User: Which surface of ATP synthase subunit delta from Alphaproteobacteria does this nanobody cover?

Target: MASEKLTISGLAGRYAVALFDLAKEANALDDVAKDLATLEALLNESAELSNLTQSPIFSREQQGKAMAAVAEKAGLGKLVQNFVAVVANNRRLDQLKNIIKEFSRQLAHHKGEVNASVVTAHKLSDEQLDALKAKLKSMVGSDVNVETEVDESLLGGMVVNIGSRMIDSSLKTKLANLEESMKEVG

Starting nanobody: EVQLVESGGGVVQPGGSLRLSCAASGFAISNYDMYWYRQAAGIERELIASINIIGTARYVDSVKGRFTISRDNSENTMYLQMNSLRAEDTGLYYCARDADGPDDFYVSGSVGGLYWGQGTLVTVSS

Predicted structure:
């Protein structure tokens, strides 16, 4: 029973598990992950799309037609297109970002990866990001999926958050040391 | 106030058909994974069919091709269409819903933490 420790958010978790199971059976986990990353980027960049998924003024039919068009134009695979259509029909497009997050957690757990969120005062270069990933991998002992954000209110340094249940007190000490050493980079 | 009420059980000849219903109240079935279980005399309750939140149906091998799970969200009712019934299909049939809970309670396919109906008896007499 390898996955009993995985934290699953209620409604969004049920959708994410359903999608994950379909993708796994179709040997399409990576393809679906790529499509969901594309969809998440669109949700983050487009105020119109974000409003479509969040606003109560749109009917289920309006949401469904618009999302189908967006999914097709974005070149999403059929499995994800069908999934989004079901989510729209169930009036749960407001949960899409949460569903994507839960899918990523399921995928990382499946691959044995650890998720890390890194906030820095300035955008990291590709070289700095690669160095950070290598250091995190060395400290954690497995591949680390790194998401970065910029918060200019940090006058220097970085904040690293790891959301894996693999974290223990020894790892917390290593993270504190990493955060201190990275102040000199940024 | 979560309630699941099964109906549609009865006595049927081998090769016959029955349609079971599971009327739900206190929650919307569209938000949950739903299950059919059965229990033959002297045997532990077994999962026979499921339908997840996106409508994907799954079956154990012994009923594949003969049983069909479905739901009608507007009636808040789940169904099990049973065709080509056999003597070994005799038993008490339960519907079930996943429990609500913190993230650590949700385990796909788990028997523990489910809400159960009272059951409806199906007898396939030779």
């Amino acid at each position: 029973m390898a996955s009993e420790k995985l934290t699953i958010s209620g409604l969004a978790g049920r959708y994410a598990v359903a999608l994950f199971d379909l993708a796994k059976e179709a040997n399409a986990l990576d393809d679906v992950a790529k499509d969901l990353a594309t969809l998440e980027a669109l949700l983050n960049e487009s105020a119109e799309l974000s409003n479509l998924t969040q606003s109560p003024i749109f009917s289920r039919e309006q949401q469904g037609k618009a999302m189908a068009a967006v999914a097709e134009k974005a070149g999403l695979g059929k499995l994800v297109q069908n999934f989004v259509a079901v989510v729209a029909n169930n009036r749960r497009l407001d949960q899409l970002k949460n569903i994507i997050k839960e899918f990523s957690r399921q995928l990382a757990h499946h691959k044995g990866e650890v998720n890390a969120s890194v906030v820095t005062a300035h955008k990291l270069s590709d070289e700095q990001l690669d160095a950070l990933k290598a250091k995190l991998k060395s400290m954690v002992g497995s591949d680390v999926n790194v998401e970065t954000e910029v918060d200019e209110s940090l006058l220097g340094g970085m904040v690293v958050n790891i959301g894996s249940r693999m974290i223990d007190s020894s790892l917390k000490t290593k993270l504190a040391n990493l955060e201190e050493s990275m102040k000199e980079v940024g | 106030e979560v309630q699941l009420v099964e109906s549609g059980g009865g006595v049927v000849q081998p090769g016959g058909s029955l349609r079971l219903s599971c009327a739900a109240s206190g929650f919307a079935i569209s938000n949950y994974d739903m299950y059919w279980y059965r229990q033959a005399a002297g045997i532990e309750r077994e999962l026979i069919a499921s339908i997840n939140i996106i409508g994907t149906a799954r079956y154990v091998d012994s009923v594949k091709g003969r049983f069909t799970i479905s739901r009608d969200n507007s009636e808040n009712t789940m169904y099990l269409q049973m065709n080509s019934l056999r003597a070994e299909d005799t038993g008490l049939y339960y519907c079930a819903r996943d429990a609500d809970g913190p993230d650590d309670f949700y385990v796909s396919g788990s028997v523990g933490g489910l809400y159960w109906g009272q059951g409806t008896l199906v007898t396939v007499s030779s």

Model: It covers a largely helical face, where a hydrophobic patch formed by the target's L11, Y15, A18, L22 and V86 is flanked by charged R14, E25 and R92. Numbering is sequential along each chain, not by an antibody scheme. The structures and binding changes here are computational predictions, not observations.

User: Assume F105->D is introduced in the binder's CDR3. Is binding predicted to drop?

Model: No, it's predicted to rise. Neither side chain keeps a steady target contact, and binder Y106 leaves target R14 as the pose shifts, so the contacts don't explain the gain. The mutation is kept.

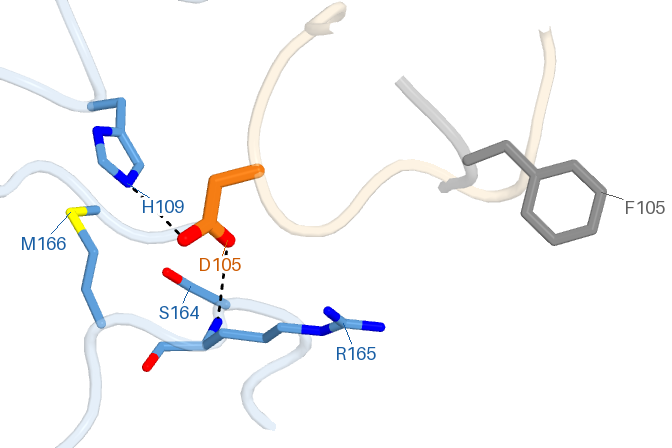
F105->D with target H109, S164, R165 and M166, showing the old side chain in gray, the new in orange and target residues in blue. In every panel, a dashed line is a polar contact in that particular model; a bond that most other predictions lack is treated as absent in the text.

User: Is F27->D + D100->E an upgrade?

Model: No, more of a predicted sidegrade. Binder position 27 in CDR1 has no lasting contact either way, while position 100 in CDR3 trades a faint touch on target R14 for one on T7. Neither mutation is kept.

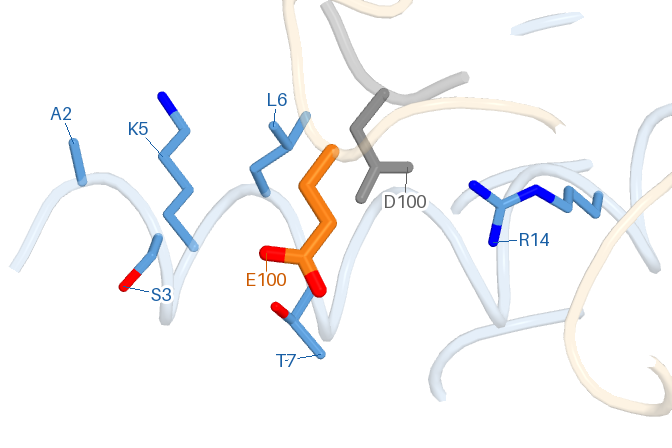
D100->E with target K5, L6, T7 and R14.

User: Any binding penalty from S30->V + N31->D?

Model: None; it's a predicted bonus. In CDR1, S30 only grazes target Y15, whereas V30 rests against N90. Binder D31 retains the packing against target L11, adding a backbone hydrogen bond to R14 and a salt bridge with R92. An acid plausibly suits these arginines, though either mutation could drive the gain. Both carry forward.

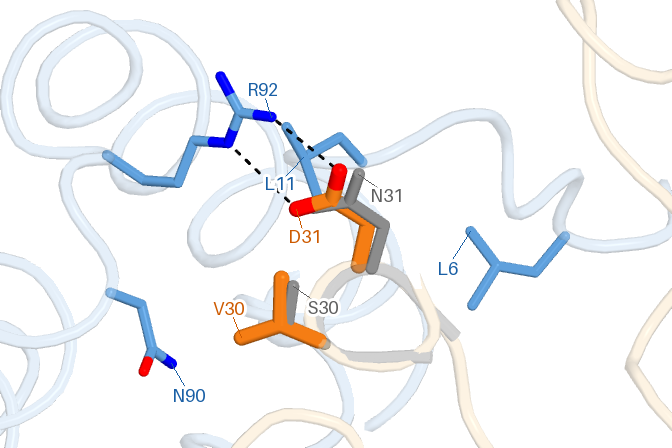
S30->V + N31->D with target L6, L11, N90 and R92.

User: Suppose A57->T is made. Does predicted binding drop?

Model: No, it's predicted to stay level. Neither alanine nor threonine at this CDR2 position engages the target steadily, and A57 stays.

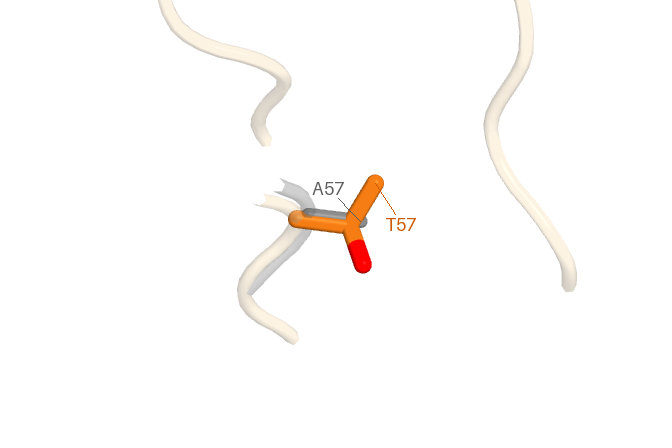
A57->T, with no target residue near enough to draw.

User: Is V30->Y + D31->E an upgrade?

Model: No, a predicted downgrade, so it is dropped. The pose shifts, yet binder Y30 still meets target N90, and E31 retains L11, R14 and R92. The contacts leave the loss unexplained, though larger side chains may fit less comfortably.

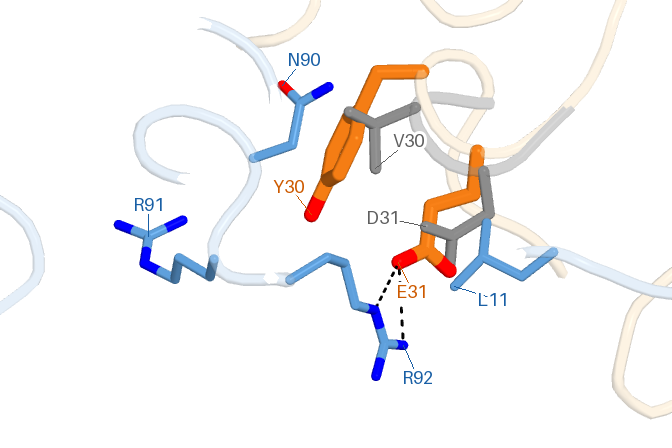
V30->Y + D31->E with target L11, N90, R91 and R92.

User: Any penalty from R58->G?

Model: Yes, a large predicted penalty. R58 in CDR2 forms a salt bridge with target E25, and glycine has no side chain to replace it. Losing that charge pair is the likely cost, so R58 stays.

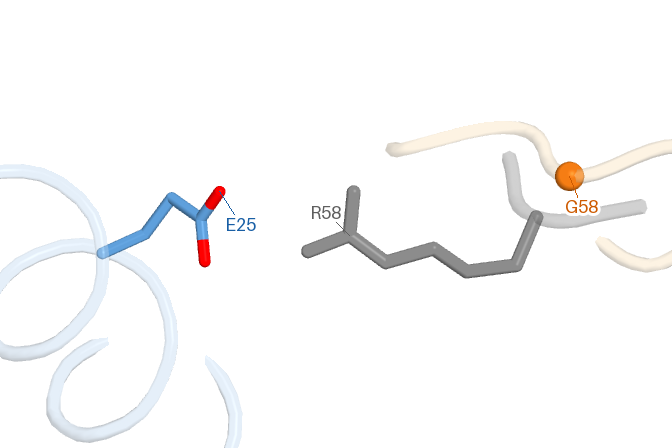
R58->G with target E25.

User: Assume D33->N + I54->Y is introduced. Is binding expected to fall?

Model: Yes, it's predicted to fall sharply, and the pair is rejected. Binder I54 nestles among target Y15, A18, L22, F83 and V86, while D33 skims R14. Tyrosine may be too bulky for that hydrophobic pocket, but this variant's placement is too uncertain to read contacts from, and neither mutation is tested alone.

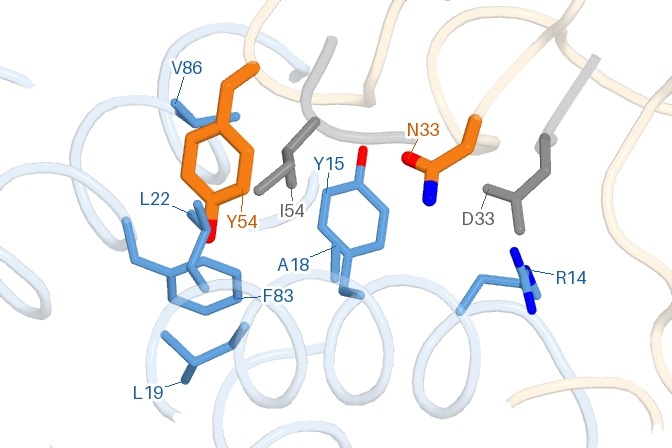
D33->N + I54->Y with target R14, Y15, A18, L22, F83 and V86.

User: Is I53->Y an upgrade?

Model: No, a major predicted downgrade. I53 in CDR2 lies against target R14 and Y15. Tyrosine keeps both, reaches L11 and hydrogen-bonds to R14, so lost contacts aren't the explanation. Its ring may simply fit less well than isoleucine, which stays.

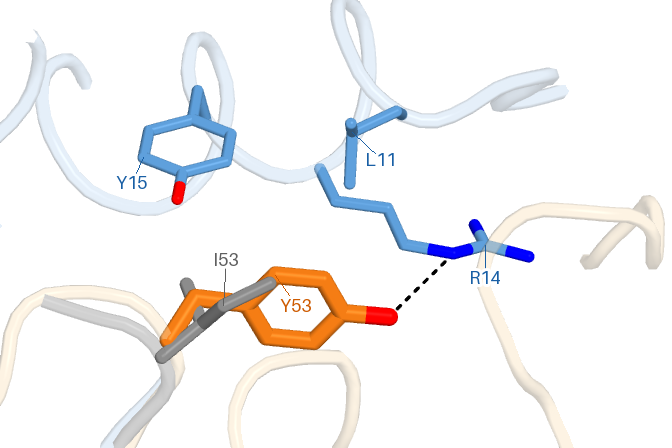
I53->Y with target L11, R14 and Y15.

User: Any binding penalty from D31->S + P102->A?

Model: Yes, a predicted penalty. Binder S31 keeps the backbone hydrogen bond to target R14 but gives up L11 and the R92 salt bridge. In CDR3, A102 loses proline's light touch on target S9 and G10. The missing bridge is a plausible cause, though not isolated, and neither mutation is kept.

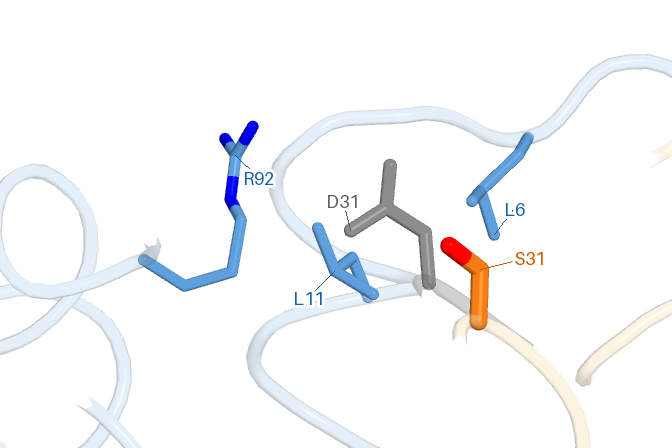
D31->S with target L6, L11 and R92.

User: With V30->Q + D31->E, is binding predicted to drop?

Model: Yes, it's predicted to drop, so the pair is set aside. Binder Q30 loses valine's contact with target N90, while E31 keeps aspartate's partners. Both rounds containing E31 fare worse, hinting that length matters as well as charge, but both also alter position 30.

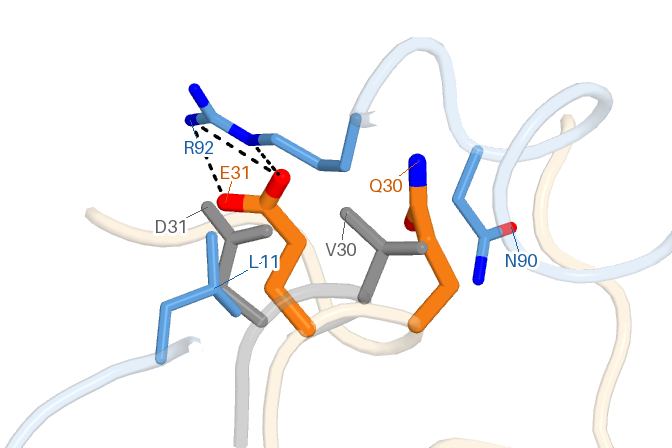
V30->Q + D31->E with target L11, N90 and R92.

User: Is N52->Q an upgrade?

Model: No, a computed downgrade. N52 in CDR2 only brushes target A18, whereas the longer glutamine packs against it and hydrogen-bonds to D21. Those gains don't explain the loss; the accompanying pose shift may outweigh them. N52 stays.

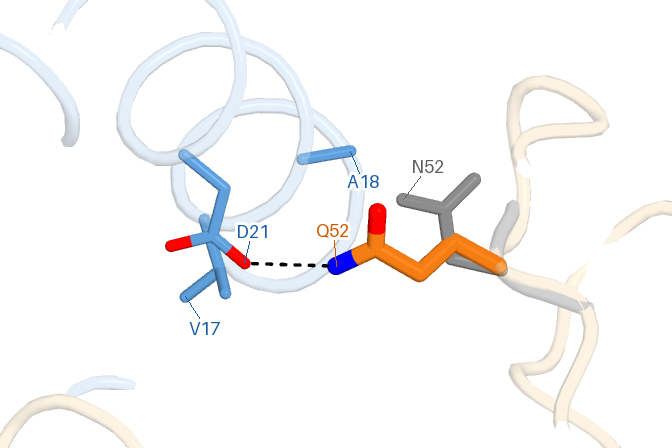
N52->Q with target V17, A18 and D21.

User: Any penalty from D31->S + Y32->F?

Model: Yes, a heavy predicted penalty, and both are discarded. Binder S31 again loses target L11 and R92, while F32 leans on R14 as tyrosine does. The fall exceeds that of the earlier S31 round, so the tyrosine hydroxyl may matter, although no contact shows why.

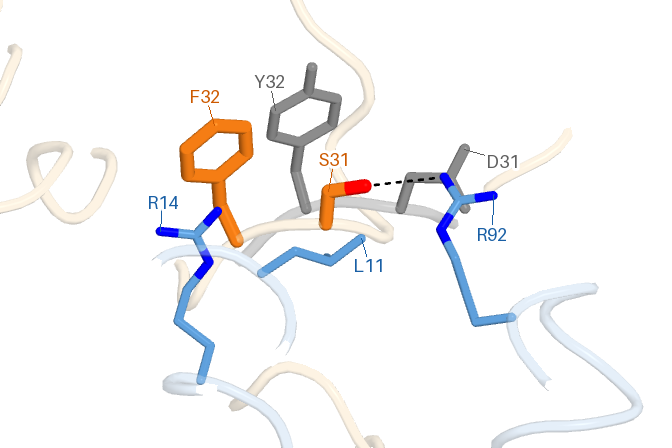
D31->S + Y32->F with target L11, R14 and R92.

User: Suppose D33->E + G101->E is introduced. Does modelled binding weaken?

Model: Yes, it's predicted to weaken. Binder position 33 loses its slight contact with target R14, and neither glutamate finds a steady partner, although binder D100 gains a backbone hydrogen bond to R14. The contacts give no clear cause, and the pair is dropped.

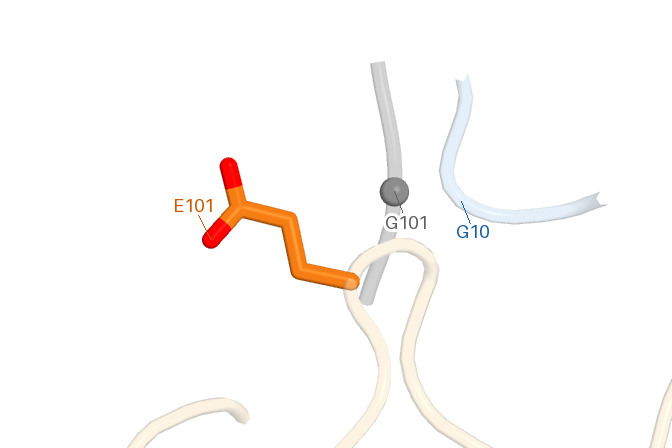
G101->E with target G10.

User: Is D100->R + S108->L an upgrade?

Model: Yes, a predicted upgrade. In CDR3, S108 has no stable contact, but L108 packs against target L6, I8 and V17 and makes a backbone-to-backbone hydrogen bond with L6. Binder position 100 only grazes target R14 with either charge. Leucine covering hydrophobic surface is therefore the likelier contributor, though it isn't tested alone. Both join the best design so far.

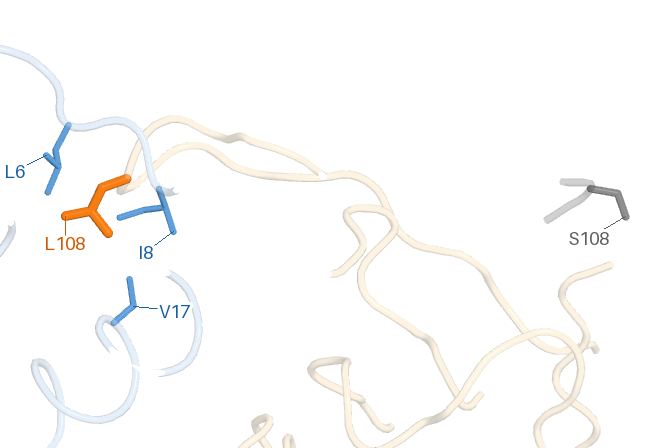
S108->L with target L6, I8 and V17.

User: Any binding penalty from R58->Q + L108->I?

Model: Yes, a predicted penalty, so neither is kept. Neutral Q58 hardly reaches target E25, losing the salt bridge. Binder I108 retains leucine's contacts and adds target Q106, while binder D105 slips off T7. Together with the glycine result, this points toward the lost bridge without clearing isoleucine.

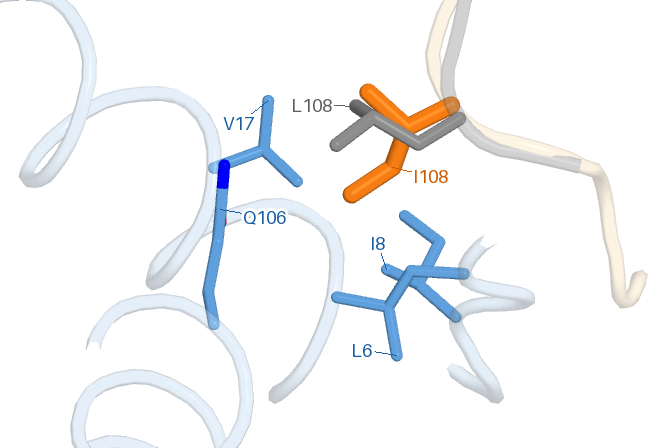
L108->I with target L6, I8, V17 and Q106.

User: Assume I54->P + L108->M is made. Is binding predicted to drop?

Model: Yes, it's predicted to drop steeply. Binder P54 keeps target Y15 and A18 but loses L22, F83 and V86, while M108 exchanges V17 for F20. Elsewhere, binder I53 gains target L11, and D105 stops packing against S9. An underfilled pocket at position 54 probably contributes, and neither mutation is kept.

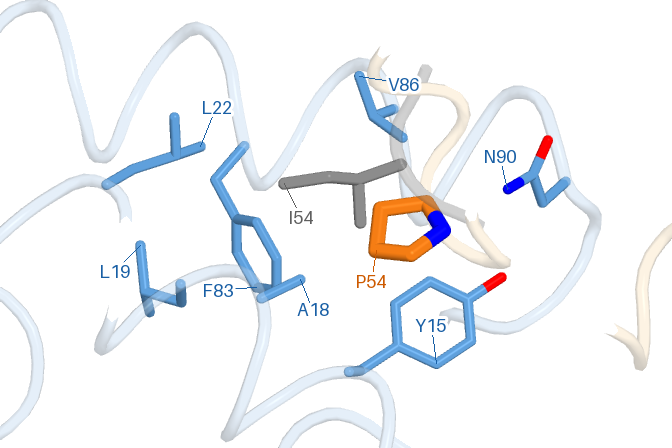
I54->P with target Y15, A18, L22, F83 and V86.

User: Is I53->M + P102->Q an upgrade?

Model: No, a predicted downgrade. Binder M53 keeps isoleucine's contacts and adds target L11. Q102 retains the backbone pairing with L11 but loses proline's packing there, and binder L108 leaves target V17. New hydrogen bonds, from Q102's backbone to target R14 and from D105 to the backbone of target G10, apparently don't compensate. Both mutations are dropped.

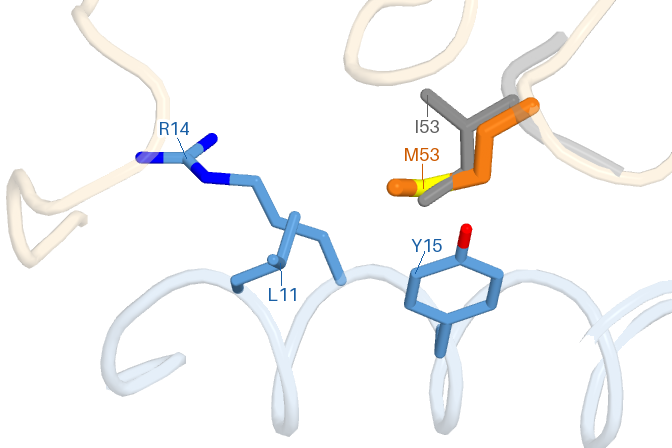
I53->M with target L11, R14 and Y15.

User: Any penalty from D104->R + V107->L?

Model: Yes, a predicted penalty, so the pair is left out. In CDR3, D104's backbone hydrogen-bonds to target R14 and V107 rests on K5; neither replacement holds a contact. As the pose shifts, binder D31 and Y32 regain target R14, but P102 loses its packing against L11, and D105 loses its T7 packing and S9 hydrogen bond. The loop seems to sit less snugly.

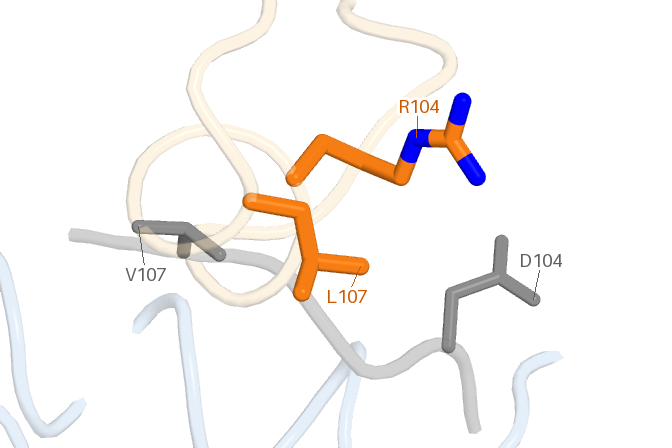
D104->R + V107->L, with no target residue near enough to draw.

User: Which design comes out best, and what does this target want?

Model: The best carries S30->V + N31->D + D100->R + F105->D + S108->L and is predicted to bind far better than the start, with a confidently modelled interface.

Its sequence: EVQLVESGGGVVQPGGSLRLSCAASGFAIVDYDMYWYRQAAGIERELIASINIIGTARYVDSVKGRFTISRDNSENTMYLQMNSLRAEDTGLYYCARDARGPDDDYVLGSVGGLYWGQGTLVTVSS

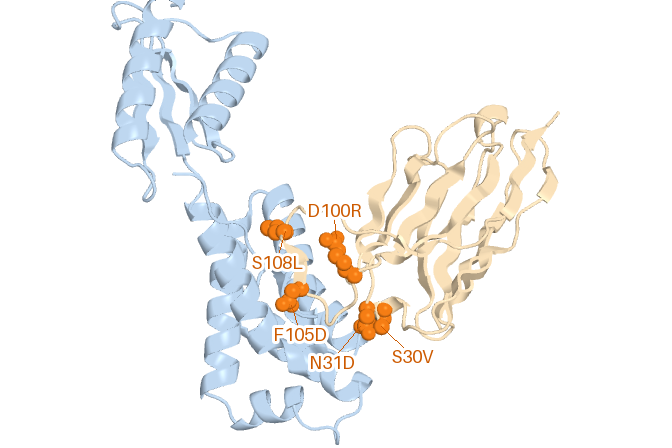
The whole final complex, with the target pale blue, the binder pale orange and side chains that differ from the start as orange spheres.

In CDR2, the predictions favor isoleucine at 53 against target R14 and Y15, isoleucine at 54 in the hydrophobic pocket, and arginine at 58 opposite E25. In CDR1, they favor compact V30 beside target N90 and the short acid D31 beside R92, with Y32 retained.

In CDR3, they favor backbone pairing of binder P102, Y106 and L108 with target L11, I8 and L6 respectively. Leucine at 108 covers hydrophobic L6, I8 and V17, while binder D105 hydrogen-bonds to target S9 and V107 rests on K5.

They disfavor tyrosine at 53, glutamine at 52 and variants that break either salt bridge. Paired mutations also warn against tyrosine or proline at 54 and longer side chains at 30 and 31. On this surface, fit appears to matter more than simply adding contacts.